The site on V-type ATP synthase subunit F, from Candidatus Heimdallarchaeota archaeon LC_3, mixes nonpolar side chains with exposed backbone across helices, strands and loops. A nanobody must cover the greasy surface without leaving buried polar groups short of partners.

Target sequence: MRITAVADEQTCTWLKMSGIGQVHPINDPSEAGDILKQLAKDIDLAIVLITPEVAKANSRIVQANLAKKDVFPIMLELPIGETSSGLQDLISSALGIEFEL

Starting nanobody: EVQLVESGGGLVQAGGSLRLSCAASGSTSGALLKRWYRQAPGKQRELVASIRSTGSTYYVDSVKGRFTISRDNAENTLYLQMNSLKPEDTAVYYCWDFRLLLGRKEYWGQGTQVTVSS

The predicted pose of the binder on its target:
């Protein structure tokens, strides 16, 4: 079960340290559209973690992902003030199972 | 085995409101995605709204601002609040969810009729 992220470089660094194996750092949230569209088609991904800024700048792509027939990947927004312990709970809640990083 | 049971459908005048409910039973595992679909006579079943376990929502354009999807994870219940109903909303409404633990399986309710008169 693969988890990836699209976020600023600092957030991507913390996610890698927390056990997220693949990250896609971006400098400008408005430039995430192409990678988000590409990741949305990857049926082997379970979750794409995104920052609030990325989600806000790409709301049409996020909404289209919710509407599509395929359940995966889930575009999952990180809450403001996320901690490392909160990441595991966030992922587990999104998947409906207990998940360990 | 998960069973989904819809309720709250009925006959209502245009401009009126209905609240649909969908109770899930038979499993304690959570659904990662829940949806309402509808099928009008002679038409294909279409997505109306979606909600993830995280609370993220989607609505088809024709219902935005009028319909609200919500879920109560503690009660294993999905809701659709339908306001400002129009005759074109007349359809059988289906509850749907997807669960990972039970082998990536989707579940459907039997449907509840909503009829909006002019």
């Amino acid at each position: 079960m693969r988890i990836t992220a699209v976020a600023d470089e600092q957030t991507c660094t913390w996610l890698k340290m927390s056990g997220i194996g693949q990250v896609h750092p971006i400098n400008d949230p408005s430039e995430a559209g192409d990678i988000l569209k590409q990741l949305a088609k990857d049926i082997d991904l379970a979750i794409v973690l995104i920052t609030p800024e990325v989600a806000k700048a790409n709301s049409r792509i996020v909404q289209a992902n919710l509407a599509k027939k395929d359940v995966f990947p889930i575009m999952l927004e990180l809450p403001i003030g996320e901690t490392s312990s909160g990441l595991q709970d966030l992922i587990s809640s999104a998947l409906g199972i207990e998940f360990e990083l | 085995e998960v069973q989904l049971v819809e309720s709250g459908g009925g006959l209502v005048q245009a401009g009126g409101s209905l609240r649909l409910s969908c109770a899930a039973s038979g499993s304690t595992s959570g659904a990662l995605l829940k949806r309402w679909y509808r099928q009008a006579p002679g038409k294909q079943r279409e997505l109306v709204a979606s909600i993830r376990s995280t609370g993220s929502t989607y609505y088809v354009d024709s219902v935005k601002g009028r319909f609200t999807i919500s879920r109560d994870n503690a009660e294993n219940t999905l809701y659709l609040q339908m306001n400002s109903l129009k005759p074109e909303d007349t359809a059988v409404y289906y509850c749907w969810d997807f669960r990972l633990l039970l082998g990536r399986k989707e579940y459907w309710g039997q449907g509840t009729q909503v009829t909006v008169s002019s």

All structures and outcomes here are in silico predictions, with binding judged by a model's interface score rather than measured. Residues are numbered sequentially along each chain, not by an antibody scheme. Every substitution is made in the nanobody, on the parent, meaning the best design so far.

## Variant 1

Problem: What follows from S53->A + L100->F, in CDR2 and CDR3?

Solution: The variant is far inferior by the score. In the parent, S53 hydrogen-bonds to the backbone of target S93 and A94, while L100 lies against target M1, F72 and I97. The variant cannot be placed reliably. The lost hydroxyl, the added bulk or both could be responsible.

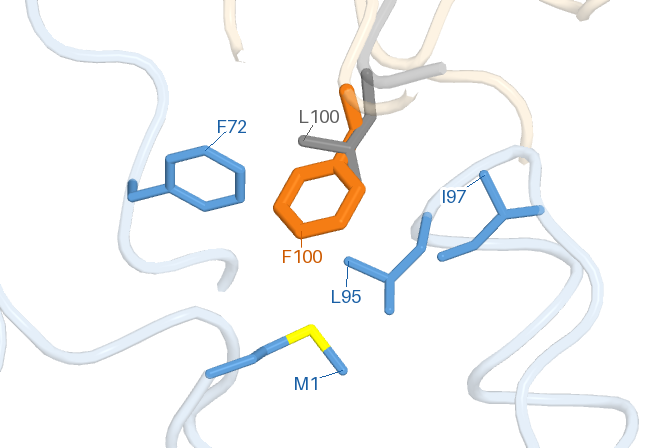
L100->F near target M1, F72, L95 and I97, with the old side chain gray, the new one orange and the target's residues blue. Throughout, dashed lines are the polar contacts of just the one model drawn; some don't hold up in repeat predictions, and the text doesn't count them.

## Variant 2

Problem: How does L101->F, in CDR3, compare with the parent?

Solution: The two are level by the score. Leucine rests against target I97, whereas phenylalanine only grazes it. This contact seems to contribute little, and the parent stays.

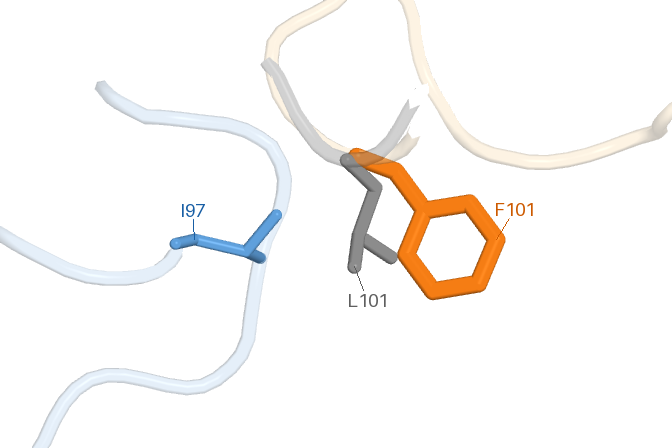
L101->F beside target I97.

## Variant 3

Problem: What does T54->N do in CDR2?

Solution: By the score, it is inferior. Threonine sits against target A94, and with asparagine no dependable pose emerges. A polar amide may suit alanine's methyl group less well than threonine, which has a methyl of its own.

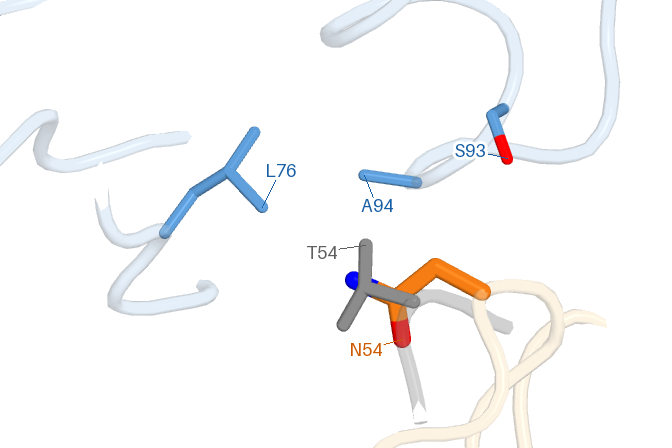
T54->N near target L76, S93 and A94.

## Variant 4

Problem: How does the design fare with R35->Y, in CDR1?

Solution: This variant is far inferior by the score. Arginine hydrogen-bonds to the backbone of target K68, and the tyrosine variant finds no convincing pose. A rigid ring probably cannot replace a long, flexible donor reaching for a carbonyl.

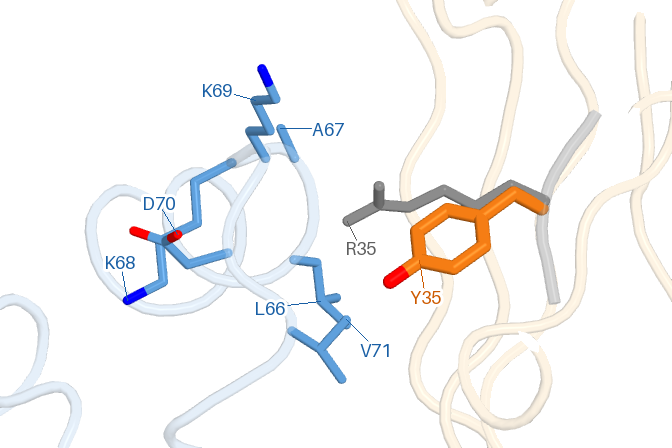
R35->Y laid onto the parent's pose, beside target L66 through V71.

## Variant 5

Problem: What is the effect of F98->Y + L101->A, both in CDR3?

Solution: The pair is superior by the score and becomes the parent. Y98 keeps the old ring's packing on target V71 and F72, while A101 only brushes target I97. Nanobody R35 gains a hydrogen bond to the target K69 backbone, and nanobody S56 meets target L66. Meanwhile, nanobody L32 leaves target I74 and L100 leaves target F72. The interface appears to resettle, and neither substitution can be credited alone.

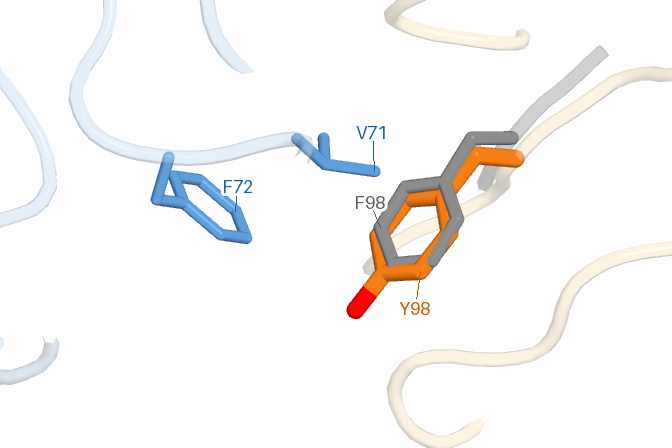
F98->Y against target V71 and F72.

## Variant 6

Problem: Where does Y58->F + R104->T, in CDR2 and CDR3, leave the design?

Solution: It ends up far inferior by the score. Y58 packs against target L66 and A67 in the parent, but the variant binds in a different predicted pose, where F58 just reaches target S85 and D89. R104 skims target F72, while T104 has no lasting contact. Which substitution displaces the nanobody is unresolved.

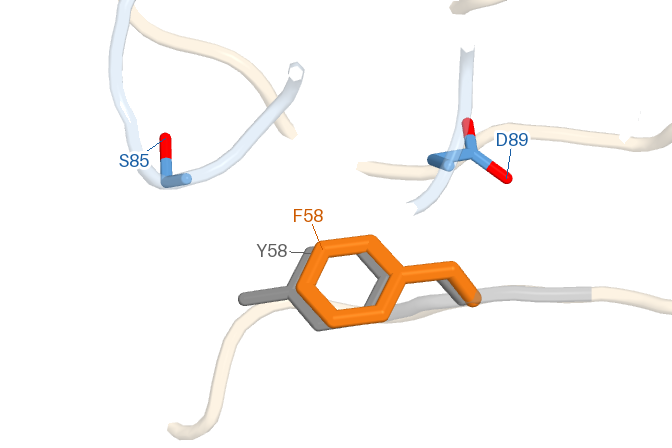
Y58->F near target S85 and D89, with the parent laid onto the new pose.

## Variant 7

Problem: What comes of G30->V, in CDR1?

Solution: Valine is superior by the score and is carried forward. Like glycine, it hardly touches target G96, but nanobody L100 regains its packing on target F72. The benefit may be indirect, since replacing glycine restricts a loop's motion.

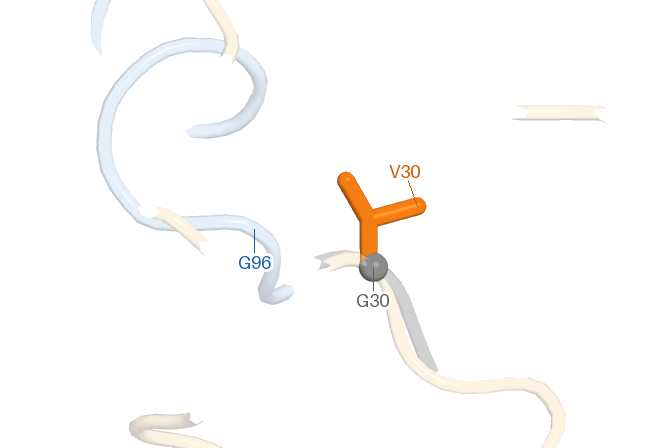
G30->V beside target G96.

## Variant 8

Problem: How does L32->F + T54->F, in CDR1 and CDR2, turn out?

Solution: By the score, the result is far inferior. In the parent, L32 nestles against target V71, F72 and L95, and T54 against target A94. With both rings present, the pose is uncertain. Crowding is plausible, though it cannot be assigned to either position.

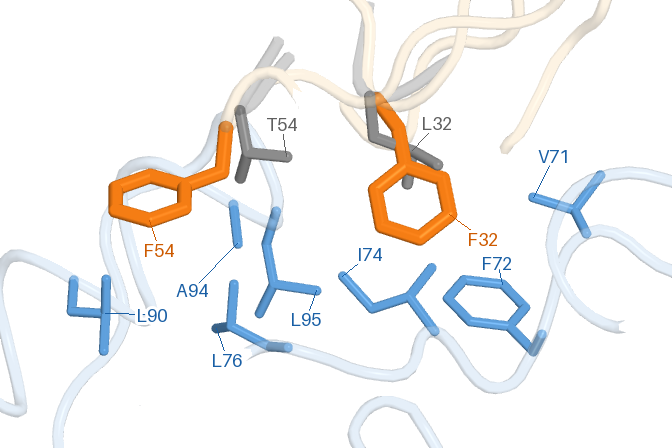
L32->F + T54->F among target V71, F72, I74, L76, L90, A94 and L95.

## Variant 9

Problem: What happens with R35->W + A101->F, in CDR1 and CDR3?

Solution: The combination is far inferior by the score. The parent's R35 bonds to the backbone of target K68 and K69, and its A101 lightly touches target G96 and I97. No trustworthy pose remains. Suspicion falls on tryptophan, because an earlier parent tolerates F101 but not an aromatic ring at 35.

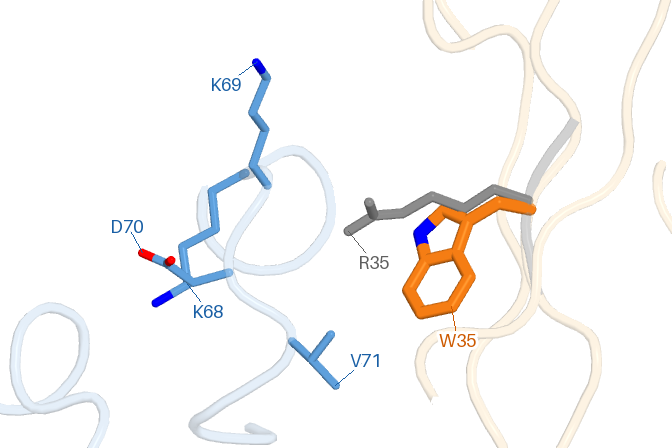
R35->W laid onto the parent's pose, beside target K68, K69, D70 and V71.

## Variant 10

Problem: How does S53->E, in CDR2, affect predicted binding?

Solution: Glutamate is far inferior by the score. Serine bonds to the backbone of target S93 and A94, whereas glutamate bonds only to S93. Nanobody L32 recovers target I74, but R35 loses its bond to target K69. A carboxylate cannot donate hydrogen bonds, so it probably sits poorly among the carbonyls at this helix end.

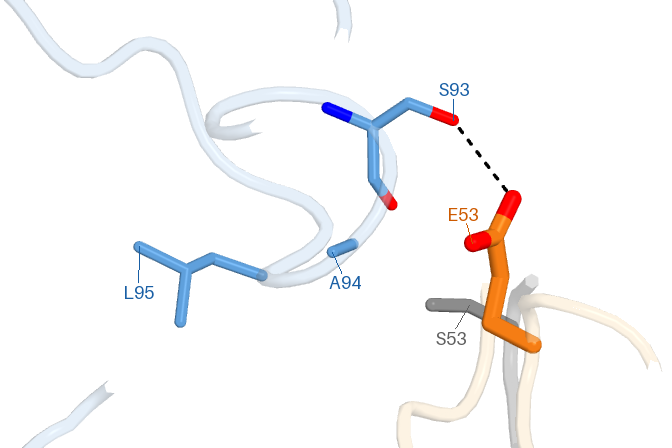
S53->E beside target S93, A94 and L95.

## Variant 11

Problem: What difference does V30->S make in CDR1?

Solution: The score shows essentially none, so V30 stays. Both side chains make only glancing contact with target G96. Serine's equal showing suggests that valine's earlier advantage comes from replacing glycine rather than from nonpolar packing.

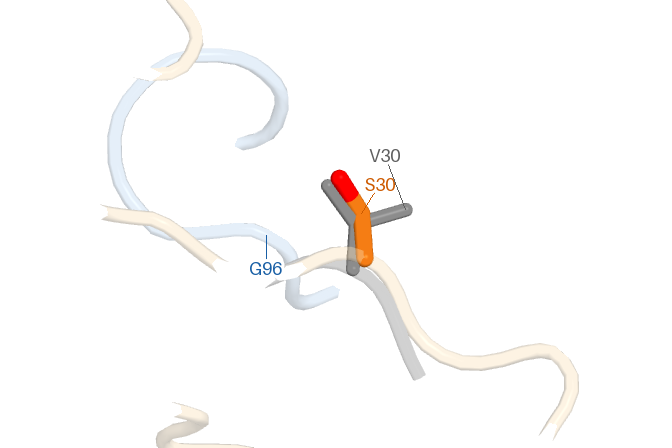
V30->S beside target G96.

## Variant 12

Problem: How does Y58->V, in CDR2, stand against the parent?

Solution: It is about even by the score, and Y58 is retained. Tyrosine covers target Q63, L66 and A67, and valine keeps the latter two. Modest nonpolar contact seems sufficient. A missing hydroxyl alone is therefore an unlikely explanation for variant 6.

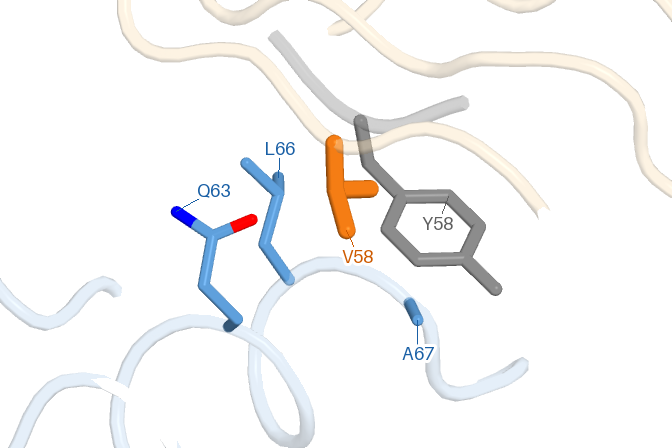
Y58->V near target Q63, L66 and A67.

## Variant 13

Problem: What results from R52->L, in CDR2?

Solution: This variant is far superior by the score and takes over as parent. Leucine keeps arginine's packing on target L66 and I74, giving up a hydrogen bond to the target V71 backbone. Nanobody R35 and S50 each gain a bond to the target L66 backbone, and L32 reaches target I74. R35 loses its bond to target K69, and S53 its bond to target S93. Leucine likely fills this greasy spot without the cost of burying a charge, letting its neighbours settle closer.

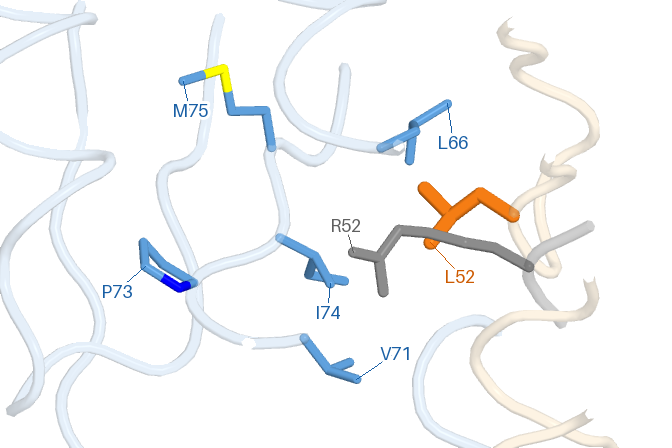
R52->L among target L66, V71, P73, I74 and M75.

## Variant 14

Problem: What does S56->T bring to CDR2?

Solution: By the score, little changes, and the parent keeps serine. Threonine packs against target L66, which serine only grazes. Extra contact at this position evidently need not improve predicted binding.

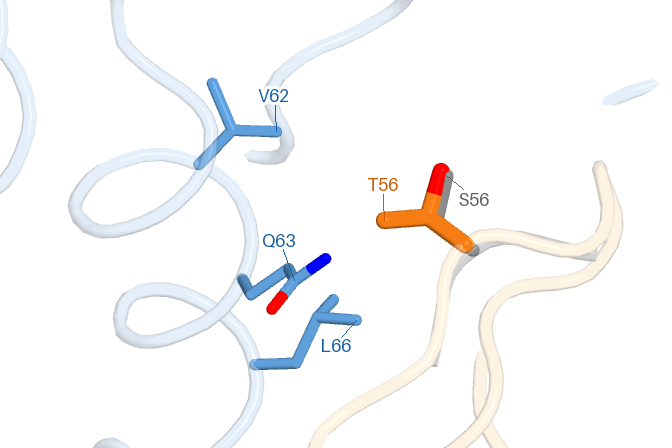
S56->T near target V62, Q63 and L66.

## Variant 15

Problem: What is the outcome of L52->F, in CDR2?

Solution: Phenylalanine proves far inferior by the score. It touches target L66 and I74 just as leucine does, and the only contact lost is between nanobody Y58 and target A64. That hardly explains so large a drop. The broad ring may fit the space less well.

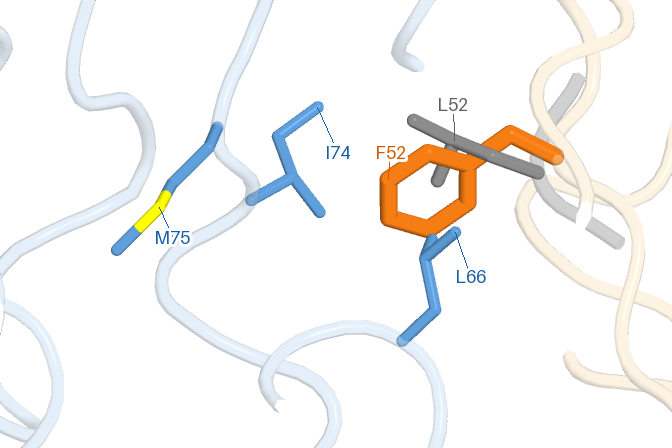
L52->F near target L66, I74 and M75.

## Variant 16

Problem: How does the design respond to S29->L + S56->R, in CDR1 and CDR2?

Solution: It is inferior by the score. Position 29 stays in faint contact with target G96. R56 replaces serine's light touch on target L66 with packing on target V62 and L66, plus a salt bridge to target E77. These gains leave the decline unexplained, and either substitution could cause it.

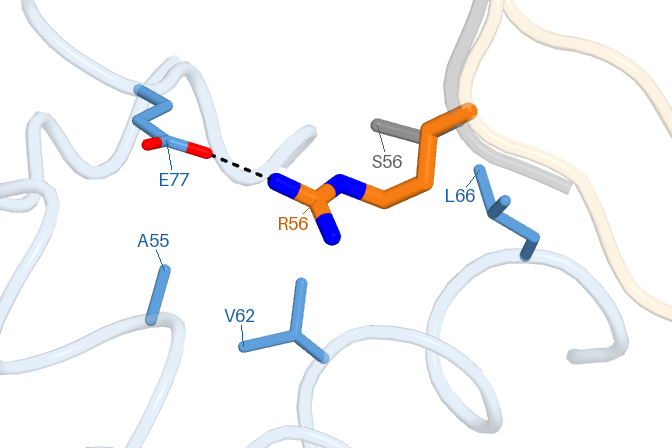
S56->R among target A55, V62, L66 and E77.

## Variant 17

Problem: What does S50->K mean for the design, as a change in CDR2?

Solution: The score rates it far inferior. Serine packs on target L66 and bonds to its backbone. Lysine bonds to the backbone of target L66, A67 and K68 and packs on A67, but the pose shifts. Nanobody R35 loses its bonds to target L66 and K68, and L33 leaves target V71. The long cation seems to displace arginine from its partners.

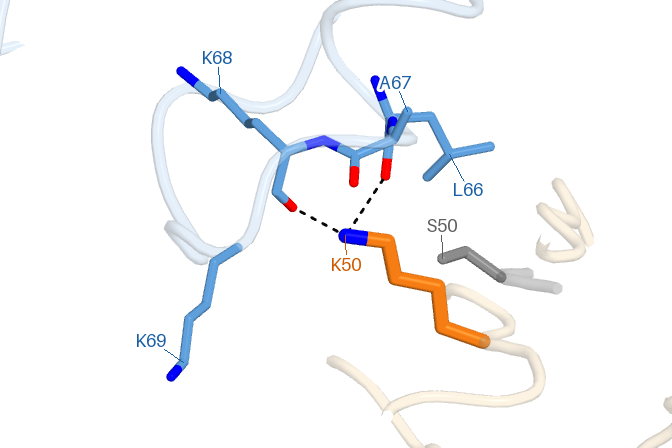
S50->K beside target L66, A67, K68 and K69.

## Variant 18

Problem: How does S53->W + T57->N, both in CDR2, compare?

Solution: The pair is far inferior by the score. Tryptophan trades serine's backbone bond to target A94 for packing across target I74, L76, S93 and A94. N57, like threonine, only skims target Q63 and L66. Three nanobody contacts disappear: L32 with target L95, L52 with target I74, and T54 with target A94. The indole may wedge its neighbours away, although its effect is not isolated.

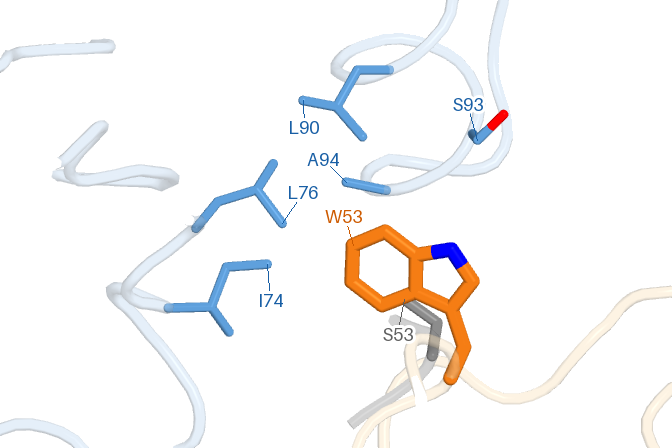
S53->W among target I74, L76, L90, S93 and A94.

## What the target wants

The best design overall is variant 13, carrying G30->V + R52->L + F98->Y + L101->A. It is far superior to the start by the score, and its interface is predicted with confidence.

Final nanobody: EVQLVESGGGLVQAGGSLRLSCAASGSTSVALLKRWYRQAPGKQRELVASILSTGSTYYVDSVKGRFTISRDNAENTLYLQMNSLKPEDTAVYYCWDYRLALGRKEYWGQGTQVTVSS

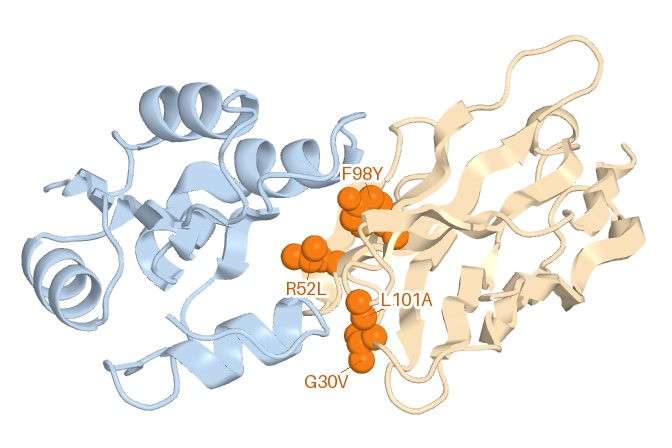
The final complex, with the target pale blue, the nanobody pale orange and the side chains that differ from the start as orange spheres.

The predictions favor nonpolar cover for target L66, V71, F72, I74, L95 and I97, supplied by nanobody L32, L33, L52, W96, Y98 and L100. The clearest preference is at 52, where leucine outperforms both arginine and phenylalanine. Nanobody L47 and Y58 cover target A67, and valine also serves at 58.

For the target's backbone, the predictions favor well-placed hydrogen-bond donors on the nanobody: arginine at 35 for target L66 and K68, a small serine at 50 for target L66, and another at 53 for target A94, with T54 packing alongside. Nanobody positions 30, 56 and 101 allow some variety, though valine is preferred to glycine at 30.

The predictions argue against aromatic rings at 35 or 52, lysine at 50, glutamate at 53 and asparagine at 54. Rings at 32, 53, 54 and 100 are suspect, but appear only alongside other substitutions. Added contacts are not enough when they come at the expense of the neighbouring backbone bonds and packing.